A tryptophan on a loop of the target, an MmcB family DNA repair protein from Bacteroidia, lies at the centre of the site addressed by this 83-residue minibinder. All structures and outcomes given here are computed predictions rather than measurements, and real binding may differ.

Target sequence: MKQFTHRELCLKAARYLKNQGIVKFSKCTHVVCELEKIGECPDAFGYSNNSTQLIEVKVSRSDFLSDKKKQWRRFPAWGMGDHRSYLCPEGLIKPEELPDKWGLLYADGKGKISVIVDAVRQKSNRMEELNALRSIMRREGIKPGIFSYKKYANET

Starting binder: GLEDLIRRARDGNDSEVKRELVDFLNRKARRYGMPPLDAEEIEKITFDELIEAAKFLVEYIRQRGVNDPELNEFYDELKRLRQ

This is the structural model for those sequences.
């Protein structure tokens, strides 16, 4: 049975957000993996029409226990994501250990992802989510500037 | 103002002072685009958690190049009140 690395599971988490989403009928249109920025740095984060969605990848018990102590977990409304789930190898995290409103996904030895607990919507830090979106725009080559979508009269 | 709040926190105790301290924190959270703590969270928050929330907010805005001297003093005074 294959043990996936943290990075391998992060990539699977991002694909999961893009193709399925952690909210029924709400797959993400824009997804970032391994986001690096000032503030919270989700392993996978996505924007859907109805929800922002966060997946945190854990591959060890000690990392999970440390995650529960982070400031972002103590003040959930100041963290990113309307919906938040952990992704881990089967059985690493038990449903009863989850922070309130968090979901749980298991990856099996073949990398198939199963929903164990559904995420429940919670308040989030929209400014942080907007900052992340701007970071994605810059990394994708959208320079700061003024944008106009209307045609000028001399362009007809 | 902040001076009056801190003076009353030093002189007083009880839930009234805690609520005013949380109200101050919530005004700052709103100013910087973060949701305020709701009534249920206010009721359950401990003094140590209030210190940690103030610390969070100070660090959050500083990482973005913002310095709020009033918020910094609030955090410092909360730490002193615990001692």

In the starting model, target Trp78 is surrounded by the binder's Leu25 and Ala29 (helix 2), Met34 and Pro35 (the following loop), and Ala53 and Phe56 (helix 4). Helix 4 also reaches target Arg74 and Phe75 at one end of the site and target Ile38 and Glu128 at the other. Every substitution is in the binder, and each mutant is compared with the reference, the best design up to that point.

## Mutant 1: E49Y/F56Y

Both positions are in helix 4, where Glu49 grazes target Arg74 and Phe75, and Phe56 rests against target Gln71, Trp72 and Trp78. The pair is predicted to be tolerated, and the starting design remains the reference. Both tyrosines contact target Phe75, and Tyr56 keeps the earlier partners, but the added aromatic contact brings no evident net gain.

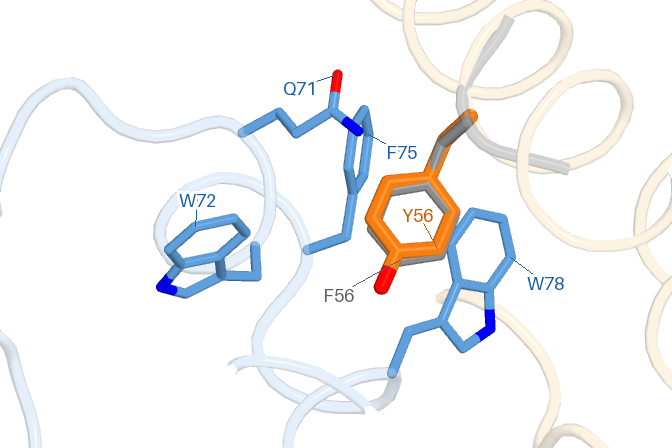
F56Y, with the old side chain in gray, the new one in orange, and target Gln71, Trp72, Phe75 and Trp78 in blue. Throughout, dashed lines are the polar contacts of just the one model drawn; some don't hold up in repeat predictions, and the text doesn't count them.

## Mutant 2: I45M

Ile45, in the loop before helix 4, has no persistent contact with the target. With methionine here the modelled interaction gets stronger, and the mutant becomes the reference. Met45 just reaches target Phe75. A longer, unbranched side chain may approach that ring more easily, although so light a contact is an uncertain explanation.

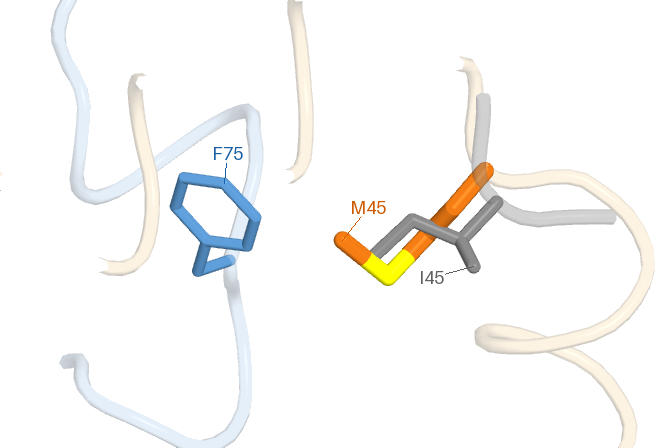
I45M beside target Phe75.

## Mutant 3: G1S/M45I

Gly1, at the binder's N-terminus, has no regular target partner, while Met45 brushes target Phe75. Predicted binding is weaker, so the reference keeps both. Neither new residue engages the target, and binder Leu37 loses contact with target Trp78, although binder Glu59 gains a hydrogen bond to target Gln71. Given mutant 2, the return to isoleucine is the likely cause.

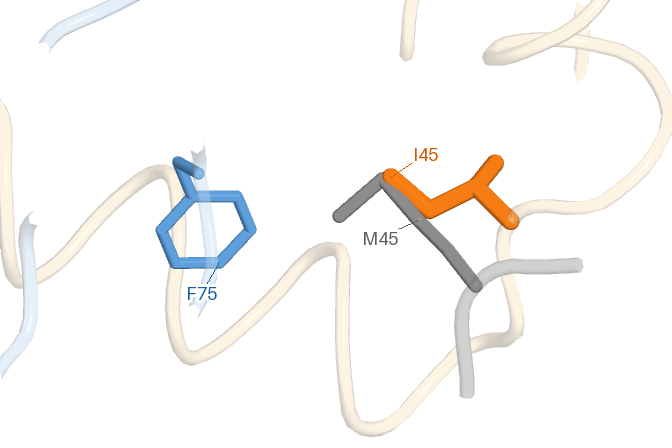
M45I beside target Phe75.

## Mutant 4: Y60W

Tyr60 in helix 4 lies against target Glu128. Its replacement leaves predicted binding essentially unchanged and is not carried forward. Trp60 spreads over target Asn125, Met127 and Glu128 and hydrogen-bonds to the glutamate. Binder Leu57 meanwhile loses contact with target Trp78, which may offset what the larger ring adds.

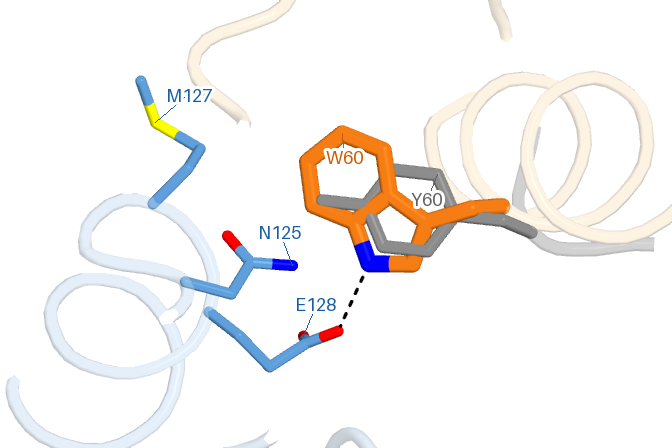
Y60W with target Asn125, Met127 and Glu128.

## Mutant 5: M34I/I42V

Loop residue Met34 helps enclose target Trp78, whereas Ile42 in helix 3 makes no lasting target contact. The mutant is predicted to bind much worse and is dropped. Ile34 still meets the tryptophan, but neighbouring Pro35 no longer packs against target Ala77 or Trp78. A β-branched residue may distort this binder loop, though an effect of Val42 cannot be excluded.

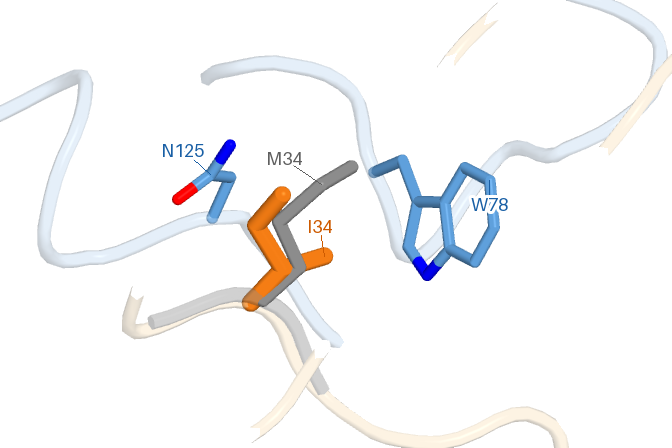
M34I with target Trp78 and Asn125.

## Mutant 6: I42T/Y60W

Ile42 has no consistent partner on the target, and Tyr60 contacts target Glu128. This combination is predicted to be advantageous, and both substitutions join Met45 in the reference. Trp60 covers target Asn125, Met127 and Glu128, while Thr42 stays out of the interface. Because Y60W alone is neutral, Thr42 probably contributes, by itself or together with the tryptophan. The contacts do not show how.

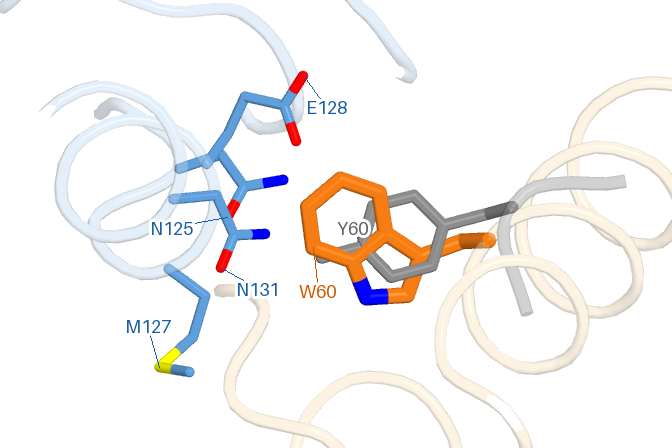
Y60W with target Asn125, Met127, Glu128 and Asn131.

## Mutant 7: F56L/Q63M

In helix 4, Phe56 sits among target Gln71, Trp72 and Trp78, and Gln63 leans on target Ile38. The modelled interaction gets far weaker, and the reference stands. Met63 keeps the isoleucine contact, but Leu56 misses target Trp72. Binder Pro35 also stops packing against target Trp78, and binder Pro36 loses its backbone hydrogen bond to target Lys123. Leucine may be too small to bridge the two tryptophans, although its effect is not isolated.

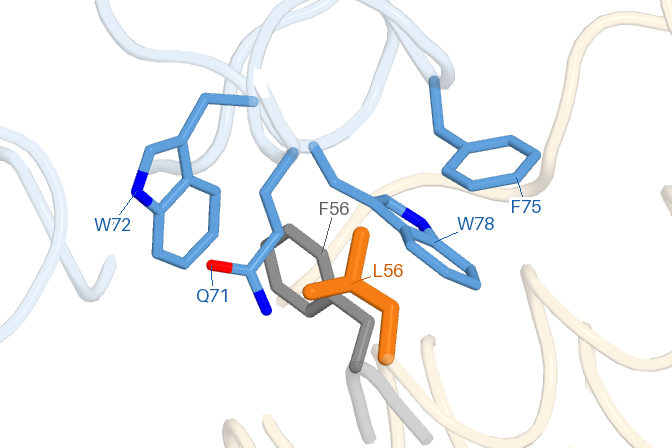
F56L among target Gln71, Trp72, Phe75 and Trp78.

## Mutant 8: L57Y/R64A

Leu57 contacts target Trp78, and Arg64, further along helix 4, forms a salt bridge with target Glu128. Changing both is predicted to be severely damaging, and neither substitution is kept. The binder can no longer be placed reliably on the target, so new contacts cannot be assigned. Crowding by the tyrosine and removal of the charge pair are both plausible causes.

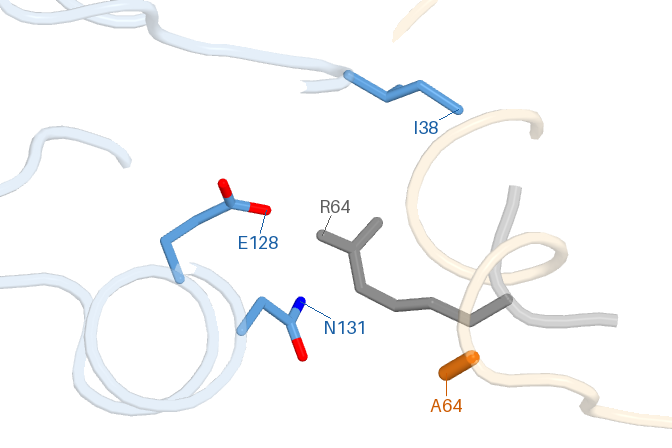
R64A with target Ile38, Glu128 and Asn131.

## Mutant 9: L25N/M34I

Leu25 in helix 2 and Met34 in the loop both press against target Trp78. Predicted binding is much weaker, leaving the reference unchanged. Ile34 retains its contact, but Asn25 has none. Binder Pro35 loses its packing with target Ala77 and Trp78, and binder Pro36 its hydrogen bond to target Lys123. Contacts gained with target Phe75 and Gln71 evidently do not compensate. The Pro35 losses echo mutant 5, which casts suspicion on Ile34, while polar Asn25 may add to the cost.

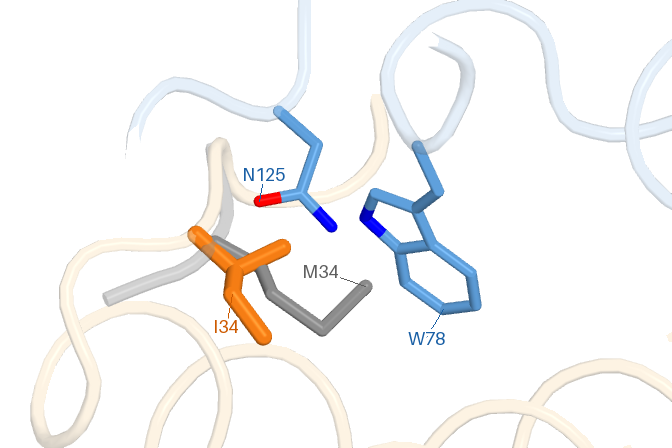
M34I near target Trp78 and Asn125.

## Mutant 10: L25G

Here Leu25, part of the wall around target Trp78, is changed alone. The mutant is predicted to bind worse and is set aside. Gly25 makes no target contact, although other binder residues gain packing against target Phe75 and Lys123. Glycine probably leaves the tryptophan less covered and may also loosen helix 2.

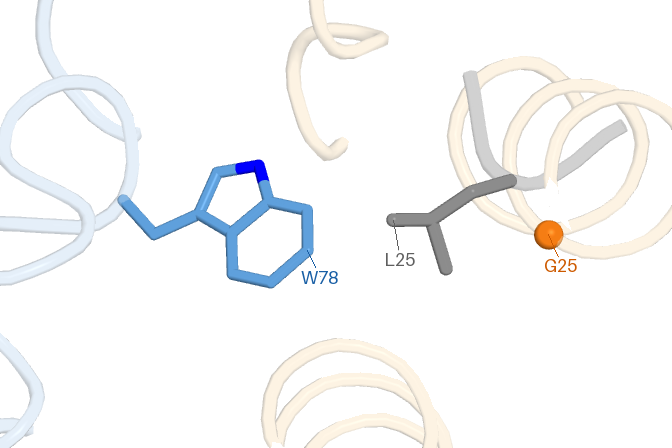
L25G beside target Trp78.

## Mutant 11: L37K

From the binder loop, Leu37 contacts target Phe75 and Trp78. Lysine is predicted to be damaging, so leucine stays. Lys37 only skims the two rings, binder Pro35 loses its packing with target Trp78, and binder Pro36 loses its hydrogen bond to target Lys123. Binder Glu41 gains a salt bridge to that target lysine, but a charged side chain appears to be a poor replacement for leucine on this aromatic patch.

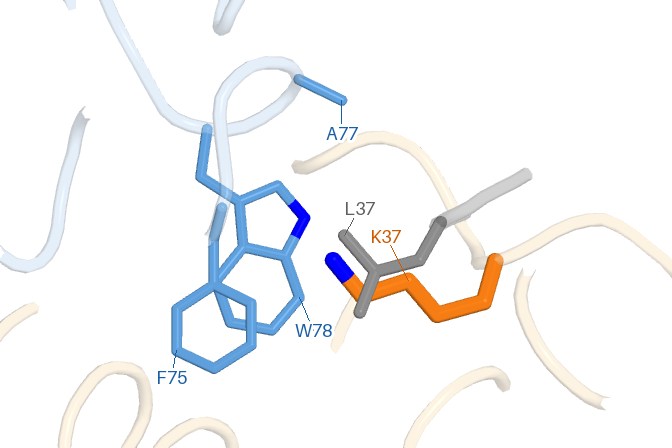
L37K with target Phe75, Ala77 and Trp78.

## Mutant 12: P35L/D38E

Pro35 fits against target Ala77, Trp78 and Ser124 and makes a backbone hydrogen bond to the tryptophan. In the same loop, Asp38 forms a salt bridge with target Lys123. The modelled interaction gets much weaker, and the pair is discarded. The salt bridge and that hydrogen bond survive, but Leu35 packs against target Lys123 instead of proline's partners, and binder Pro36 loses its bond to the lysine. Loss of the compact, rigid proline ring seems the likelier cause, though it is not tested separately.

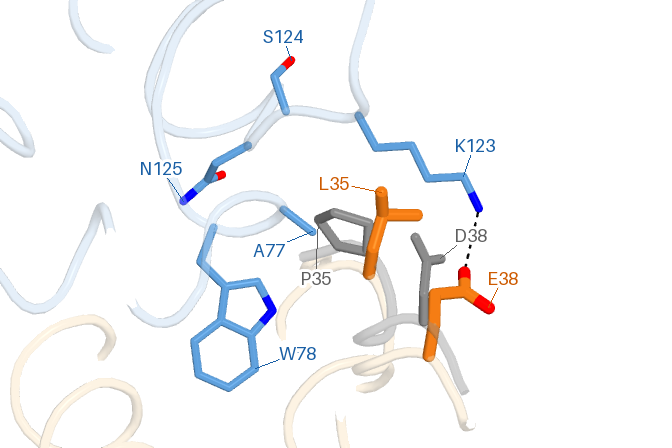
P35L/D38E with target Ala77, Trp78, Lys123, Ser124 and Asn125.

## Mutant 13: E52D/Q63R

In helix 4, Glu52 lies against target Arg74 and Phe75, and Gln63 against target Ile38. Together the substitutions are predicted to be tolerated, without displacing the reference. Asp52 keeps both contacts and adds a salt bridge to target Arg74, whereas Arg63 finds no stable partner. A gain at one position may cancel a loss at the other.

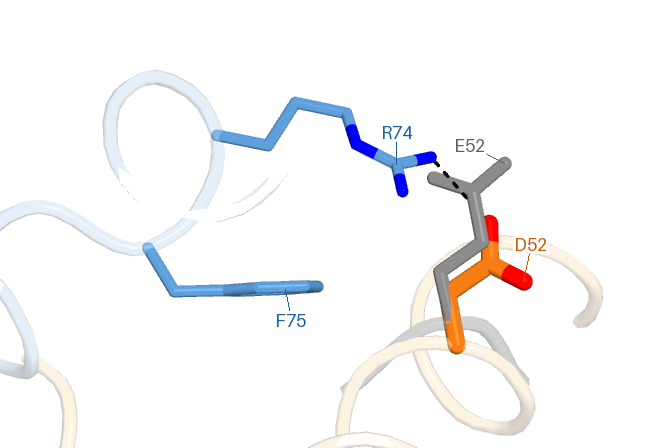
E52D with target Arg74 and Phe75.

## Mutant 14: D38Q/R64L

Asp38 and Arg64 form salt bridges with target Lys123 and Glu128, respectively. With both charges removed, the design is predicted to bind far worse and is not retained. Gln38 only grazes the lysine, Leu64 has marginal contact with target Asn131, and binder Pro36 loses its hydrogen bond to target Lys123. Charge pairing probably matters here, but the share of each bridge is unresolved.

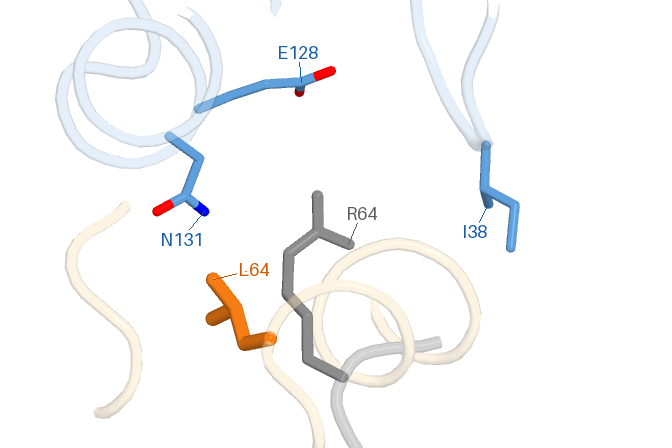
R64L with target Ile38, Glu128 and Asn131.

## Mutant 15: E41F/E52D

Glu41 in helix 3 makes only glancing contact with target Arg74, Phe75 and Pro76, while Glu52 rests on the first two. Predicted binding is stronger, and both substitutions enter the reference. Phe41 settles against target Phe75 and Pro76, and Asp52 again pairs with target Arg74. Binder Phe56 gains contact with target Phe75, although binder Pro36 gives up its hydrogen bond to target Lys123. Fuller nonpolar packing and the new salt bridge may both contribute.

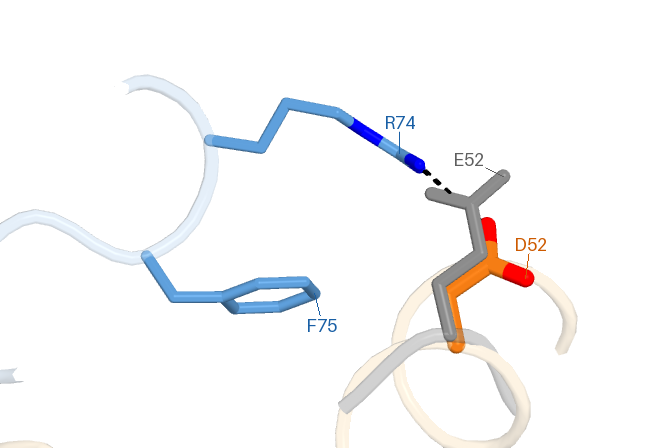
E52D beside target Arg74 and Phe75.

## Mutant 16: F56W/R64H

Phe56 now contacts target Gln71, Trp72, Phe75 and Trp78. Arg64 pairs with target Glu128 while lying near the like charge of target Lys37. The double substitution is predicted to be highly damaging, and the reference holds. Trp56 keeps the same partners, His64 hydrogen-bonds to target Glu128 and Asn131, and binder Gln63 leaves target Ile38. Histidine, shorter and mostly uncharged, probably cannot replace the salt bridge, although the bulk of Trp56 could also be responsible.

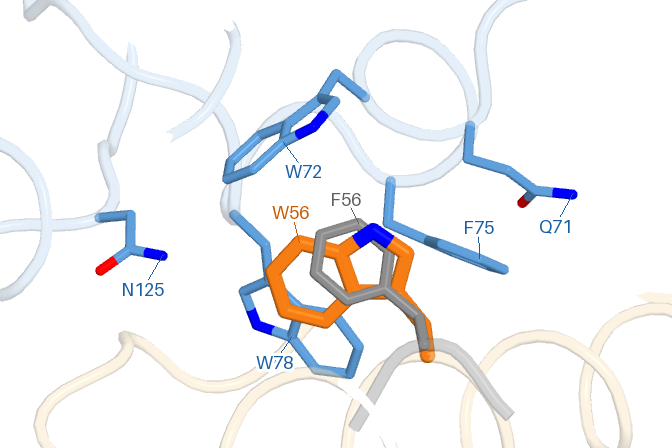
F56W among target Gln71, Trp72, Phe75, Trp78 and Asn125.

## Mutant 17: G33N/R64E

Loop residue Gly33 lightly touches target Asn125 and Met127, and Arg64 holds its salt bridge with target Glu128. Predicted binding is far weaker, so neither substitution is adopted. Asn33 meets target Met127, and Glu64 hydrogen-bonds to target Asn131 but places a negative charge beside target Glu128. Helix 4 gains contacts with target Trp78 and Glu128 while losing others with target Phe75 and Ile38. Exchanging attraction for repulsion is the probable cause, in keeping with the other mutants that lack Arg64.

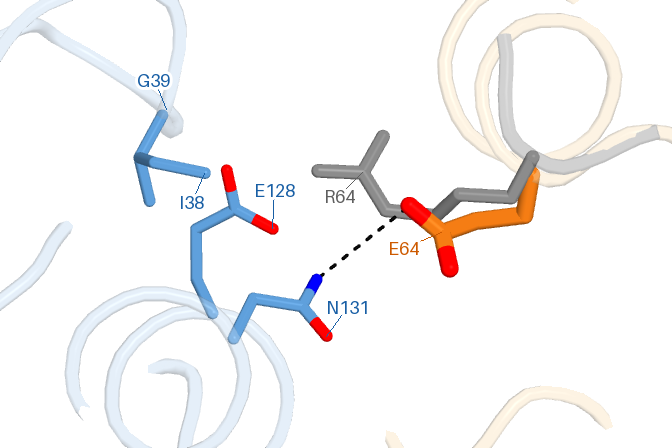
R64E with target Ile38, Gly39, Glu128 and Asn131.

## Mutant 18: F41V

Phe41 in helix 3 spans target Phe75 and Pro76. With valine in its place the modelled interaction gets weaker, and the reference keeps phenylalanine. Val41 reaches only the proline, and binder Pro35 loses its packing with target Trp78. This single substitution suggests that position 41 benefits from a side chain large enough to cover target Phe75 as well.

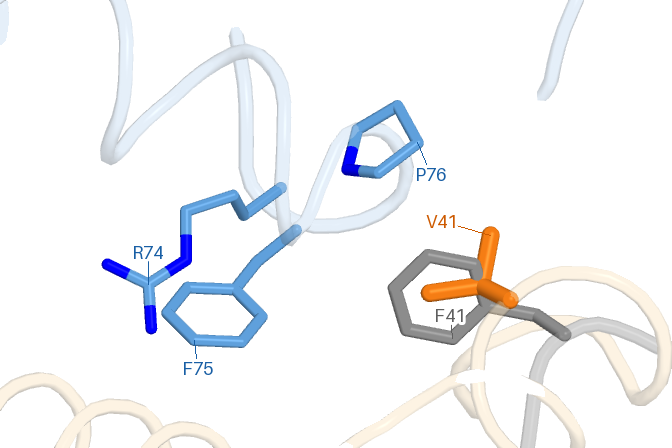
F41V with target Arg74, Phe75 and Pro76.

## The resulting design

The best design overall is mutant 15, which carries E41F/I42T/I45M/E52D/Y60W relative to the start. It is predicted to bind far better than the starting binder, and its interface is modelled with confidence.

Final binder: GLEDLIRRARDGNDSEVKRELVDFLNRKARRYGMPPLDAEFTEKMTFDELIDAAKFLVEWIRQRGVNDPELNEFYDELKRLRQ

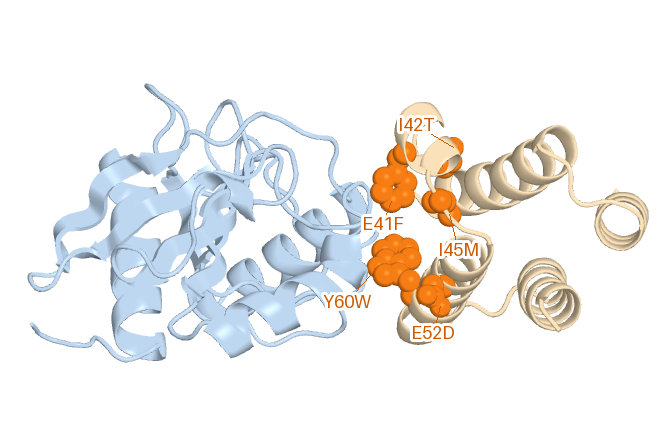
The whole final complex, with the target in pale blue, the binder in pale orange, and side chains that differ from the start as orange spheres.

## What the predictions favor

The predictions favor a nonpolar enclosure for target Trp78, built from binder Leu25, Ala29, Met34, Pro35, Leu37, Ala53 and Phe56, with a backbone hydrogen bond from Pro35. Next to it, target Phe75 and Pro76 suit a large hydrophobic side chain such as phenylalanine at binder position 41. An aromatic ring at position 56 links target Trp72 and Trp78. Methionine is preferred to isoleucine at position 45, and binder Trp60, which contacts target Trp72, Met127 and Glu128, is favored in combination with Thr42.

Complementary charges flank this core: binder Asp52 faces target Arg74, and binder Arg64 faces target Glu128. Every mutant lacking Arg64 is predicted to bind much worse, although each carries a second substitution.

The predictions disfavor glycine at binder position 25, lysine at 37 and valine at 41, each tested alone. Paired substitutions also argue, less directly, against β-branching at 34, replacing the proline at 35 and shrinking 56 to leucine. New contacts elsewhere do not appear to make up for opening the enclosure around the target tryptophan or giving up the arginine's salt bridge.